Nanobody design against an S24/S26 peptidase domain

The target is a peptidase S24/S26A/S26B/S26C domain-containing protein from Pseudomonadota, possibly just one domain of it.

Target sequence: MPLYDVRAAAGHGSMVELEKVVDYLAFKRTWLHRELGASASDLYLIYVSGESMEPTLRAGDVILIDRRAAADVPHDGIYVMRMDSSLLVKRLQRLPGRRVKVSSDNQAYQPFELALDNGADDLAIIGRVVWTGRRV

Starting nanobody, numbered sequentially along the chain: QVQLQESGGGLVQAGGSLRLSCAASGITGDYLYMAWYRQTPGKQRERIAIIYSSGSINYVDSVKGRFTISRDDAKNTMYLQMNSLIPEDTAVYYCNLGLFRGLDVARFWGRGTQVTVSS

Predicted structure:
């Protein structure tokens, strides 16, 4: 699977440019299906940057993102989302009235709430984080 | 340029049926979903049906069992079969397309088609 550097694509003023492939990681197709219930075409592989999800995710971790969640938030979990021009990794908790609580696992960051369909072009839930790999 | 055009709206008596179409043109790359929204005057748009590129489908409770969303991949056209229509279904119906652009989802809207259900 291609590994993307979305930090470079996200940081350049316009909306999203095409992300550049910076490496490849191999996953068995049968493992993806059995363990994640996904095919490779459902998934996107990136590096984590920043510290907001510490200790759960650390900068330099790789994460698999299940893009099937981009239109809906079916479960509480860790998601990749775009808020304006920023790409964020956050924990989402579903609330009544099509709202979510957005929190960081790093307690130095304050939680907030969003309406899922408020200003749809300003907010996009890209996918759910379903796996992480880390060099120790 | 991505463009969406809805068709198939009109006037129908309660209990009747309509089939809406949304033809998409200018699509490059992978689509994530296509969806139908509807809006009555003075209310917010409501997503009533969605079909994902995976084939997964969801409906709101108010249309389950009466409406069926489908897609013809060869024609880049989405359909909404609306059966057992009631006056409360009167609205402007909008087509919505989500495309992957890397990790972003670019969203596009049609101009809408009026559906009017008379009692």

All the structures and effects that follow come from computation, and none from experiment.

Round 1. We begin with Asp104Gln in the nanobody's CDR3. The starting design, our template, has no reliable position on the target, so we cannot say what the aspartate touches. Predicted affinity is about the same. Removing the negative charge leaves the placement just as uncertain, and we keep the template.

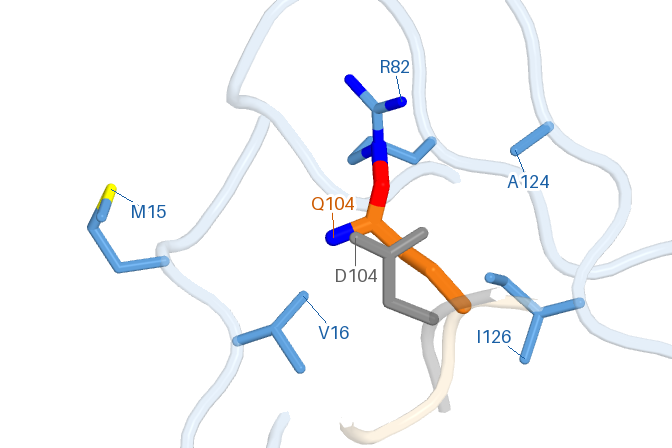
Asp104Gln near target Val16, Arg82 and Ile126, with the old side chain gray, the new one orange and target residues blue, as in all the close-ups. Dashes in these pictures mark polar contacts in a single prediction; the discussion ignores those that don't recur across predictions.

Round 2. At the same position, still without known partners, we try Asp104Trp. This is a predicted loss. The model remains unsettled, so we can only guess that a large aromatic ring is harder to accommodate than aspartate or glutamine.

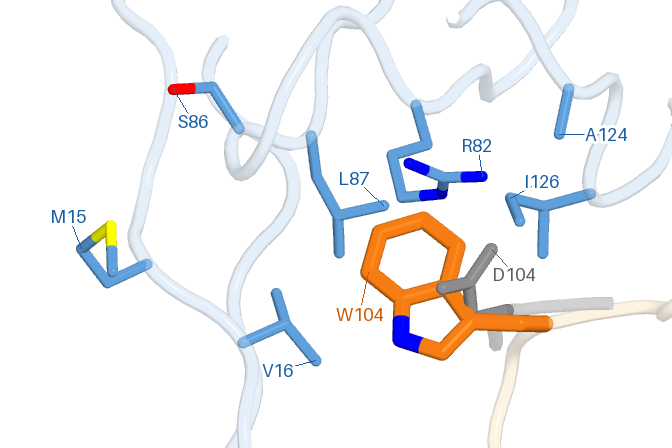
Asp104Trp near target Met15, Arg82, Leu87 and Ile126.

Round 3. Leu103Lys puts a positive charge on the neighboring CDR3 residue, whose contacts are also unknown. The change is predicted to be roughly neutral. No trustworthy pose emerges, so it says little about this position's surroundings.

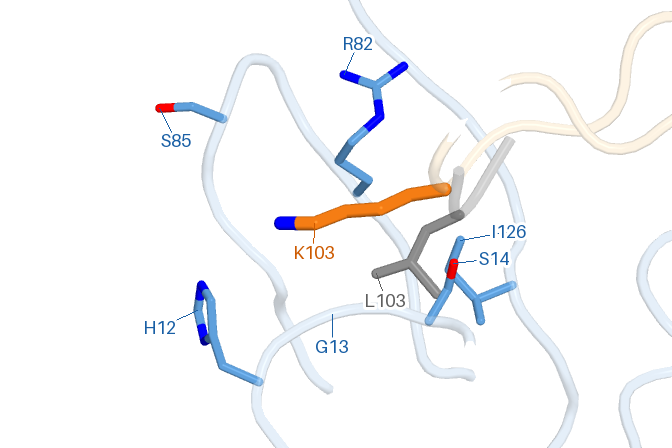
Leu103Lys near target His12, Ser14 and Arg82, with the old binder laid onto the new pose.

Round 4. Leu103Ala trims that same unplaced leucine to a methyl group. Predicted affinity is lower. There are still no dependable contacts to read, but leucine and lysine both offer more hydrocarbon than alanine, so side-chain size may matter here.

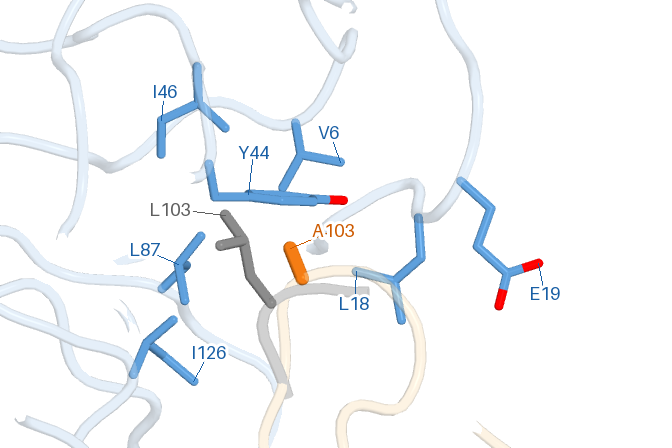
Leu103Ala near target Tyr44, Ile46, Leu87 and Ile126.

Round 5. In CDR2, Asn58Met replaces an amide that has no established partner with a flexible, nonpolar chain. The prediction hardly moves. The nanobody still has no definite place to sit, and the starting design remains the template.

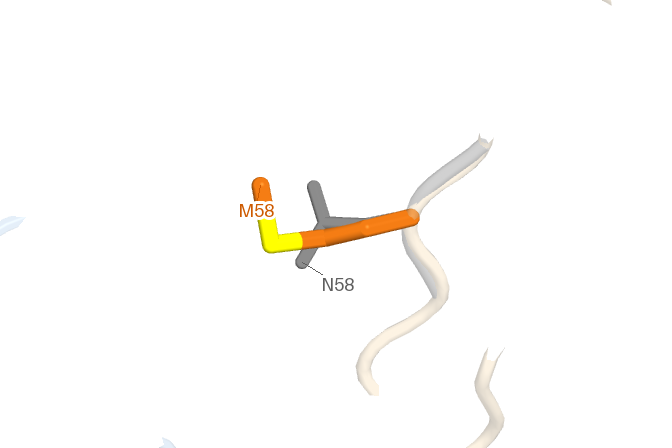
Asn58Met, with the old binder laid onto the new pose and no target residue close enough to draw.

Round 6. Back in CDR3, Arg107Trp exchanges a charged side chain, again with no assignable contacts, for an aromatic one. It is predicted to destabilize the complex. The arginine's charge or hydrogen-bond donors may be useful, but the pose is too uncertain to tell.

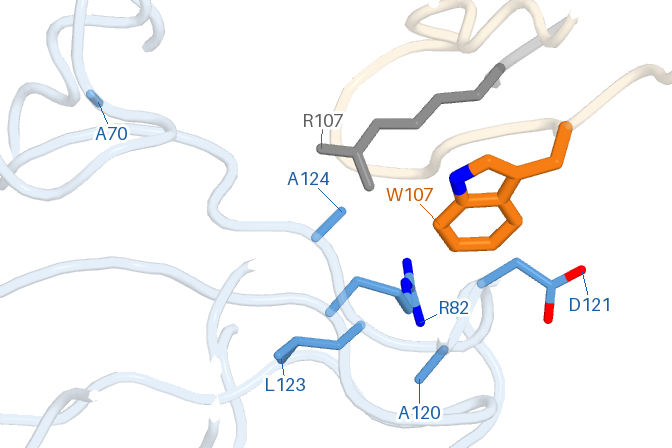
Arg107Trp near target Ala70, Arg82 and Asp121.

Round 7. Leu32Asn/Tyr52Val changes CDR1 and CDR2 together, and neither old residue has a defined contact. The result is a large predicted gain, and this becomes the template. We now have a credible pose, in which Val52 rests against target Ala71 and Asn32 just grazes target Ala71 and Ile125. Such modest contacts hardly explain the size of the effect. The pair may help the loops settle against the target, but we cannot credit either change alone.

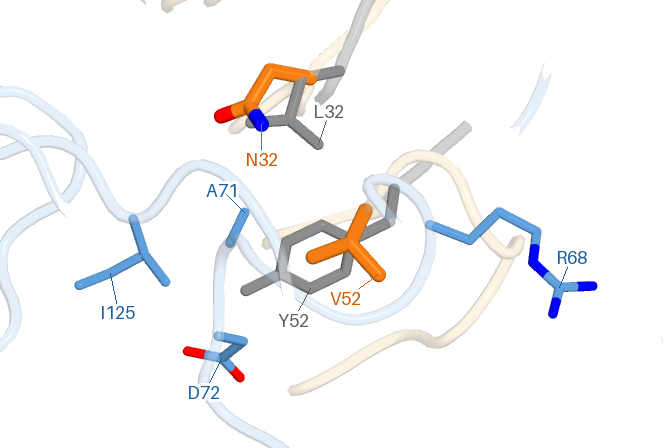
Leu32Asn/Tyr52Val near target Arg68, Ala71 and Ile125, with the old binder laid onto the new pose.

Round 8. Asp30Tyr replaces a CDR1 residue that forms a salt bridge with Arg67, in a helix of the target. Predicted affinity falls, so the aspartate stays. The tyrosine hydrogen-bonds to target Asp42 instead, while binder Tyr33 loses its hold on target Asn118 and binder Tyr37 its hydrogen bond to target Asp117. A neutral hydroxyl probably cannot make up for the charge pair and these losses elsewhere.

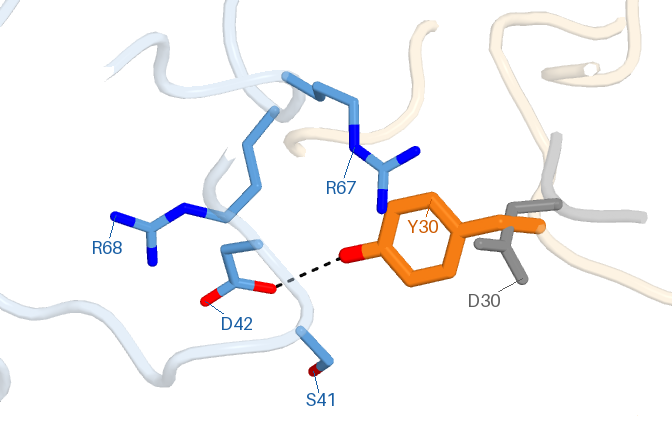
Asp30Tyr near target Asp42, Arg67 and Arg68.

Round 9. Next comes Tyr33Trp/Val52Leu. In CDR1, Tyr33 lies against target Ala71 and Asn118 and hydrogen-bonds to the Asn118 backbone, while Val52 also touches Ala71. We see a large predicted loss, and the nanobody no longer docks convincingly. Tryptophan lacks the tyrosine's hydroxyl and has a wider ring, which could spoil the fit, but the leucine may share the blame.

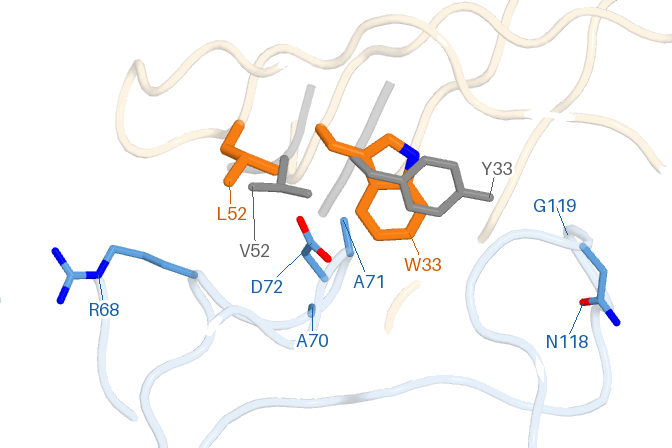
Tyr33Trp/Val52Leu near target Arg68, Ala71 and Asn118.

Round 10. Tyr33Arg/Ser54Ala replaces the same tyrosine, along with a CDR2 serine that only brushes target Arg68. The pair is predicted to destabilize the complex. Arg33 finds no lasting partner, and Ala54 sits against target Asp72. New contacts appear, including one from binder Arg47 to target Asp117, but binder Tyr37 and Arg107 lose hydrogen bonds to target Asp117 and Asn118, respectively. Losing the tyrosine's packing is a plausible cause, though the two changes are not separated.

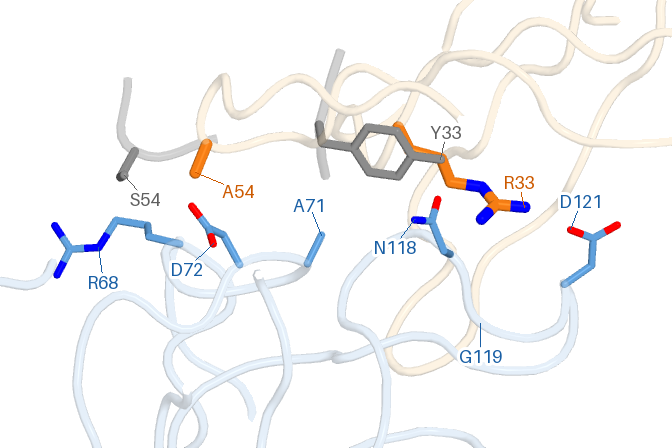
Tyr33Arg/Ser54Ala near target Arg68, Ala71, Asp72 and Asn118.

Round 11. We return to CDR3 with Asp104Met. In this template the aspartate lies against Arg82, on a strand of the target, and forms a salt bridge with it. The outcome is a predicted loss. Methionine still touches the arginine but cannot pair with its charge, which is the likely cost. Glutamine may have been tolerated earlier because it is polar, or because that template had no settled pose to disturb.

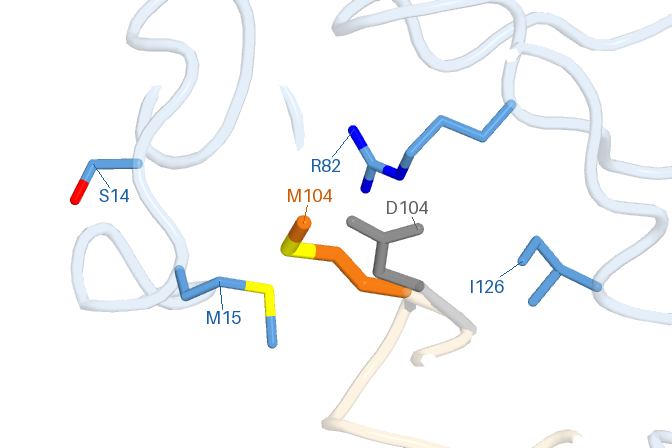
Asp104Met near target Met15, Arg82 and Ile126.

Round 12. Asn32Phe/Phe100Glu adds a ring to CDR1 and takes one from CDR3. Asn32 has only its glancing contacts with target Ala71 and Ile125, whereas Phe100 presses against target Arg67 and Ile126. Predicted affinity is much lower, and the pose becomes unreliable. Glutamate might seem a good match for an arginine, but it offers no broad nonpolar face. That makes it a suspect, although this round alone cannot assign the cause.

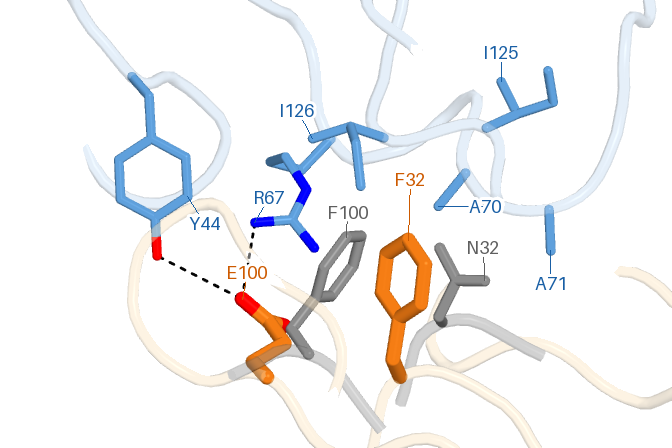
Asn32Phe/Phe100Glu near target Arg67, Ala71, Ile125 and Ile126.

Round 13. Leu103Pro alters a residue that now contacts target Glu19, Tyr44, Leu87 and Ile126, with backbone hydrogen bonds to Glu19 and Arg82. Predicted affinity is essentially unchanged, and the template stands. The nanobody shifts, placing the proline against target Tyr4, Val6, Val16, Leu18, Tyr44 and Leu87, with a backbone hydrogen bond to Tyr44. Binder Phe100 picks up target Tyr4 and Tyr44, while binder Tyr33 leaves target Asn118. One largely hydrophobic arrangement seems to be traded for another of similar value.

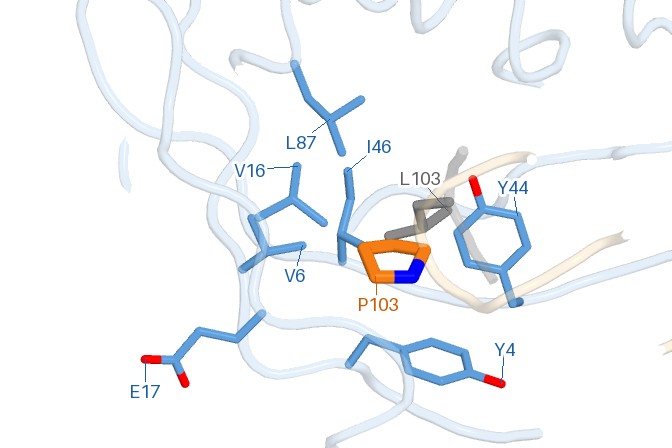
Leu103Pro near target Tyr4, Val6, Tyr44 and Leu87.

Round 14. Now we make Asn32Phe on its own, replacing that light touch on target Ala71 and Ile125. It is predicted to stabilize the complex greatly, and we adopt it as the template. Yet Phe32 makes no persistent contact with the target. The pose moves, so that binder Tyr31 packs against target Ser41 and Asp42 and hydrogen-bonds to Asp42, while binder Tyr33 and Tyr37 let go of target Asn118 and Gly119. The ring probably acts indirectly, perhaps by shaping CDR1. This also points to Phe100Glu as the damaging change in round 12.

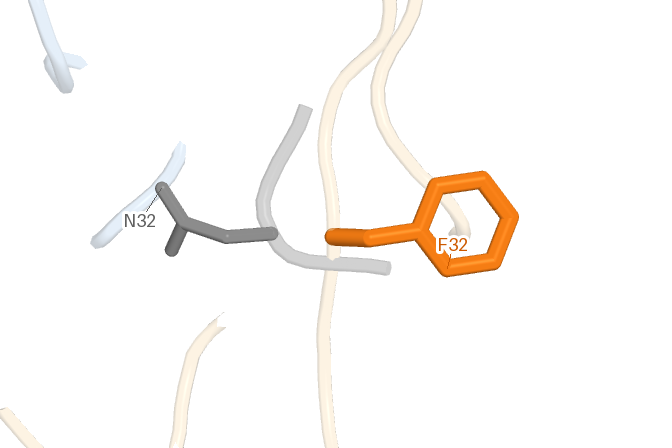
Asn32Phe, with the old binder laid onto the new pose and no target residue close enough to draw.

Round 15. Arg101Lys/Gly102Trp changes adjacent CDR3 residues. Arg101 scarcely reaches target Glu19, while the Gly102 backbone hydrogen-bonds to target Glu19 and Arg67. The predicted loss is large. In a shifted pose, Lys101 skims target Tyr44 and Trp102 lies against target Tyr4 and Glu19. The glycine's hydrogen bonds are gone, as is the grip of binder Tyr31 on target Ser41 and Asp42. Glycine may allow a close backbone approach that tryptophan prevents, though the lysine could also contribute.

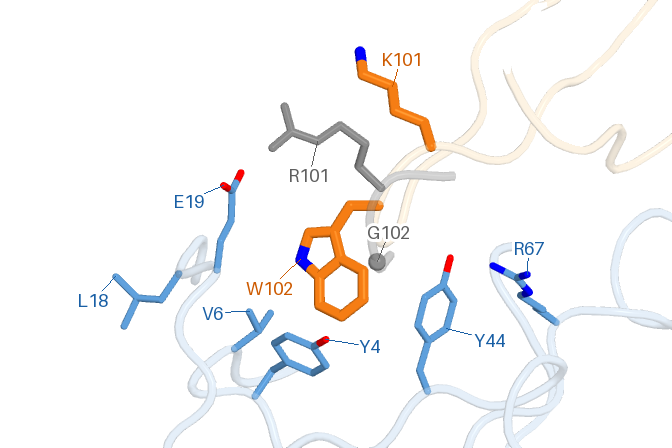
Arg101Lys/Gly102Trp near target Tyr4, Glu19, Tyr44 and Arg67.

Round 16. With Ser54Leu/Asp104Ser we change a serine that now hydrogen-bonds to target Asp42, and an aspartate that pairs with target Arg82 but sits near the like charge of target Glu19. Predicted affinity drops sharply. Leu54 rests on target Arg68, and Ser104 makes only faint contact with target Glu17, Glu19 and Arg82. The pose shifts, breaking the salt bridge from binder Asp30 to target Arg67 and the packing of binder Tyr31. Any relief of repulsion seems outweighed by the polar anchors lost in all three loops.

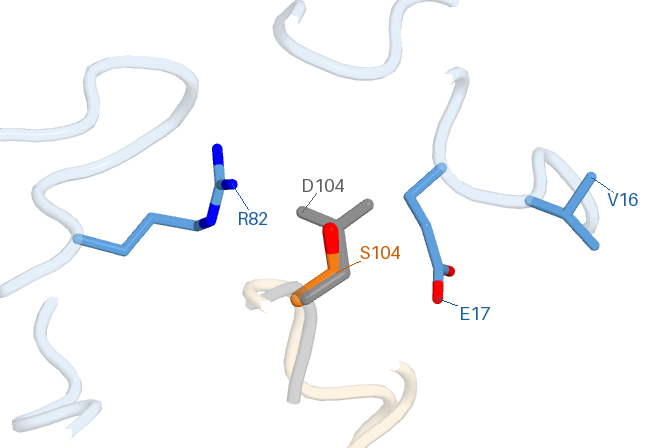
Asp104Ser near target Val16, Glu17 and Arg82.

Round 17. Val52Phe enlarges a CDR2 residue that, in the current pose, leans on target Arg68. This brings a predicted gain and a new template. Phe52 keeps the same partner, and its flat ring probably covers the arginine better than valine does. Binder Arg107 gains hydrogen bonds to the backbone of target Ala70 and Ile125. Binder Arg47 moves its hydrogen bond from the target's Ala70 backbone to that of Ala71, and binder Tyr33 stops touching Ala70. The starting design had an aromatic tyrosine here without docking reliably, so the benefit may depend on the missing hydroxyl or on Phe32.

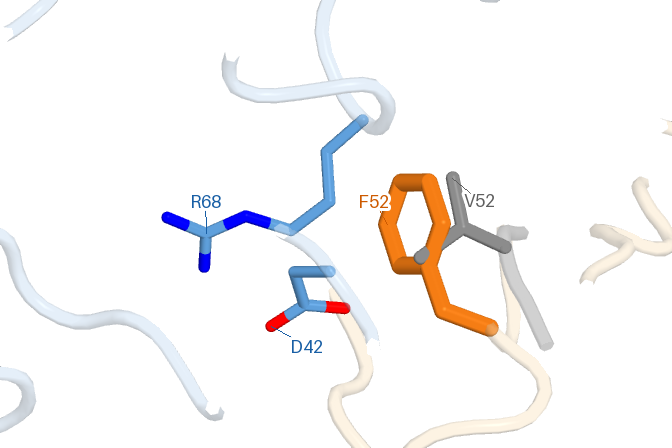
Val52Phe near target Asp42 and Arg68.

Round 18. Asp30Tyr/Leu103Ile replaces the salt-bridge partner of target Arg67, together with a leucine nestled among target Tyr44, Ile46, Ile65, Leu87 and Ile126. The pair is predicted to destabilize the complex severely, and no reliable pose survives. Asp30Tyr was already unfavorable in an earlier template. Isoleucine, which branches closer to the backbone, may also fit the hydrophobic patch poorly, but its own effect is not isolated.

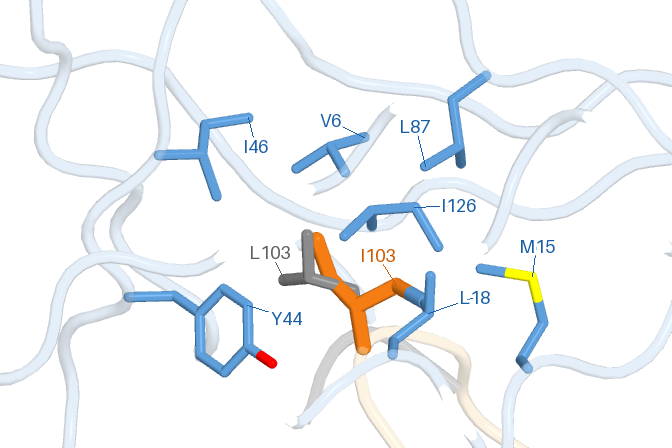
Leu103Ile near target Tyr44, Ile46, Leu87 and Ile126.

The best design overall is the template from round 17, which differs from the start by Leu32Phe/Tyr52Phe. Its predicted affinity is far higher, and its interface is modelled with confidence.

Final sequence: QVQLQESGGGLVQAGGSLRLSCAASGITGDYFYMAWYRQTPGKQRERIAIIFSSGSINYVDSVKGRFTISRDDAKNTMYLQMNSLIPEDTAVYYCNLGLFRGLDVARFWGRGTQVTVSS

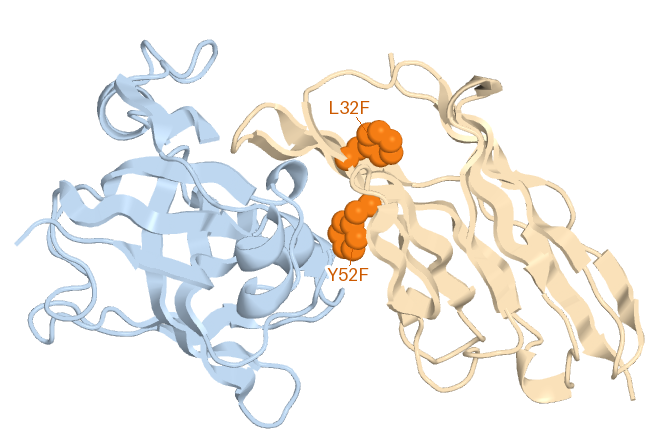
The whole final complex, with the target pale blue, the binder pale orange and the side chains that differ from the start as orange spheres.

So what does this target want? On its strands, the predictions favor a sizeable nonpolar residue at binder position 103, where leucine meets target Tyr44, Ile46, Ile65, Leu87 and Ile126. Binder Val105 adds packing on that same Ile126. They also favor acidic residues facing the target's arginines, with binder Asp30 paired to Arg67 and binder Asp104 to Arg82.

Along the target's helices, the models favor aromatic rings: binder Phe100 on Arg67 and Ala70, Phe52 on Arg68, Tyr33 on Ala71, and Tyr31 on Ser41, Asp42 and Arg67. Phenylalanine at binder position 32 appears to support this arrangement indirectly. Hydrogen bonds complete it, from binder Tyr31 and Ser54 to target Asp42, from the binder's Gly102 backbone to target Arg67, and from binder Arg107 to the backbone of target Ala70 and Ile125. In the framework, binder Arg47 pairs with target Asp72 and binder Gln44 hydrogen-bonds to target Arg98, though neither is varied here.

The predictions argue against replacing binder Asp30 or Asp104 with bulky neutral residues, shrinking Leu103 to alanine, and putting glutamate at 100 or tryptophan at 107. More tentatively, because they are changed only in pairs, they favor leaving binder Tyr33, Ser54 and Gly102 as they are.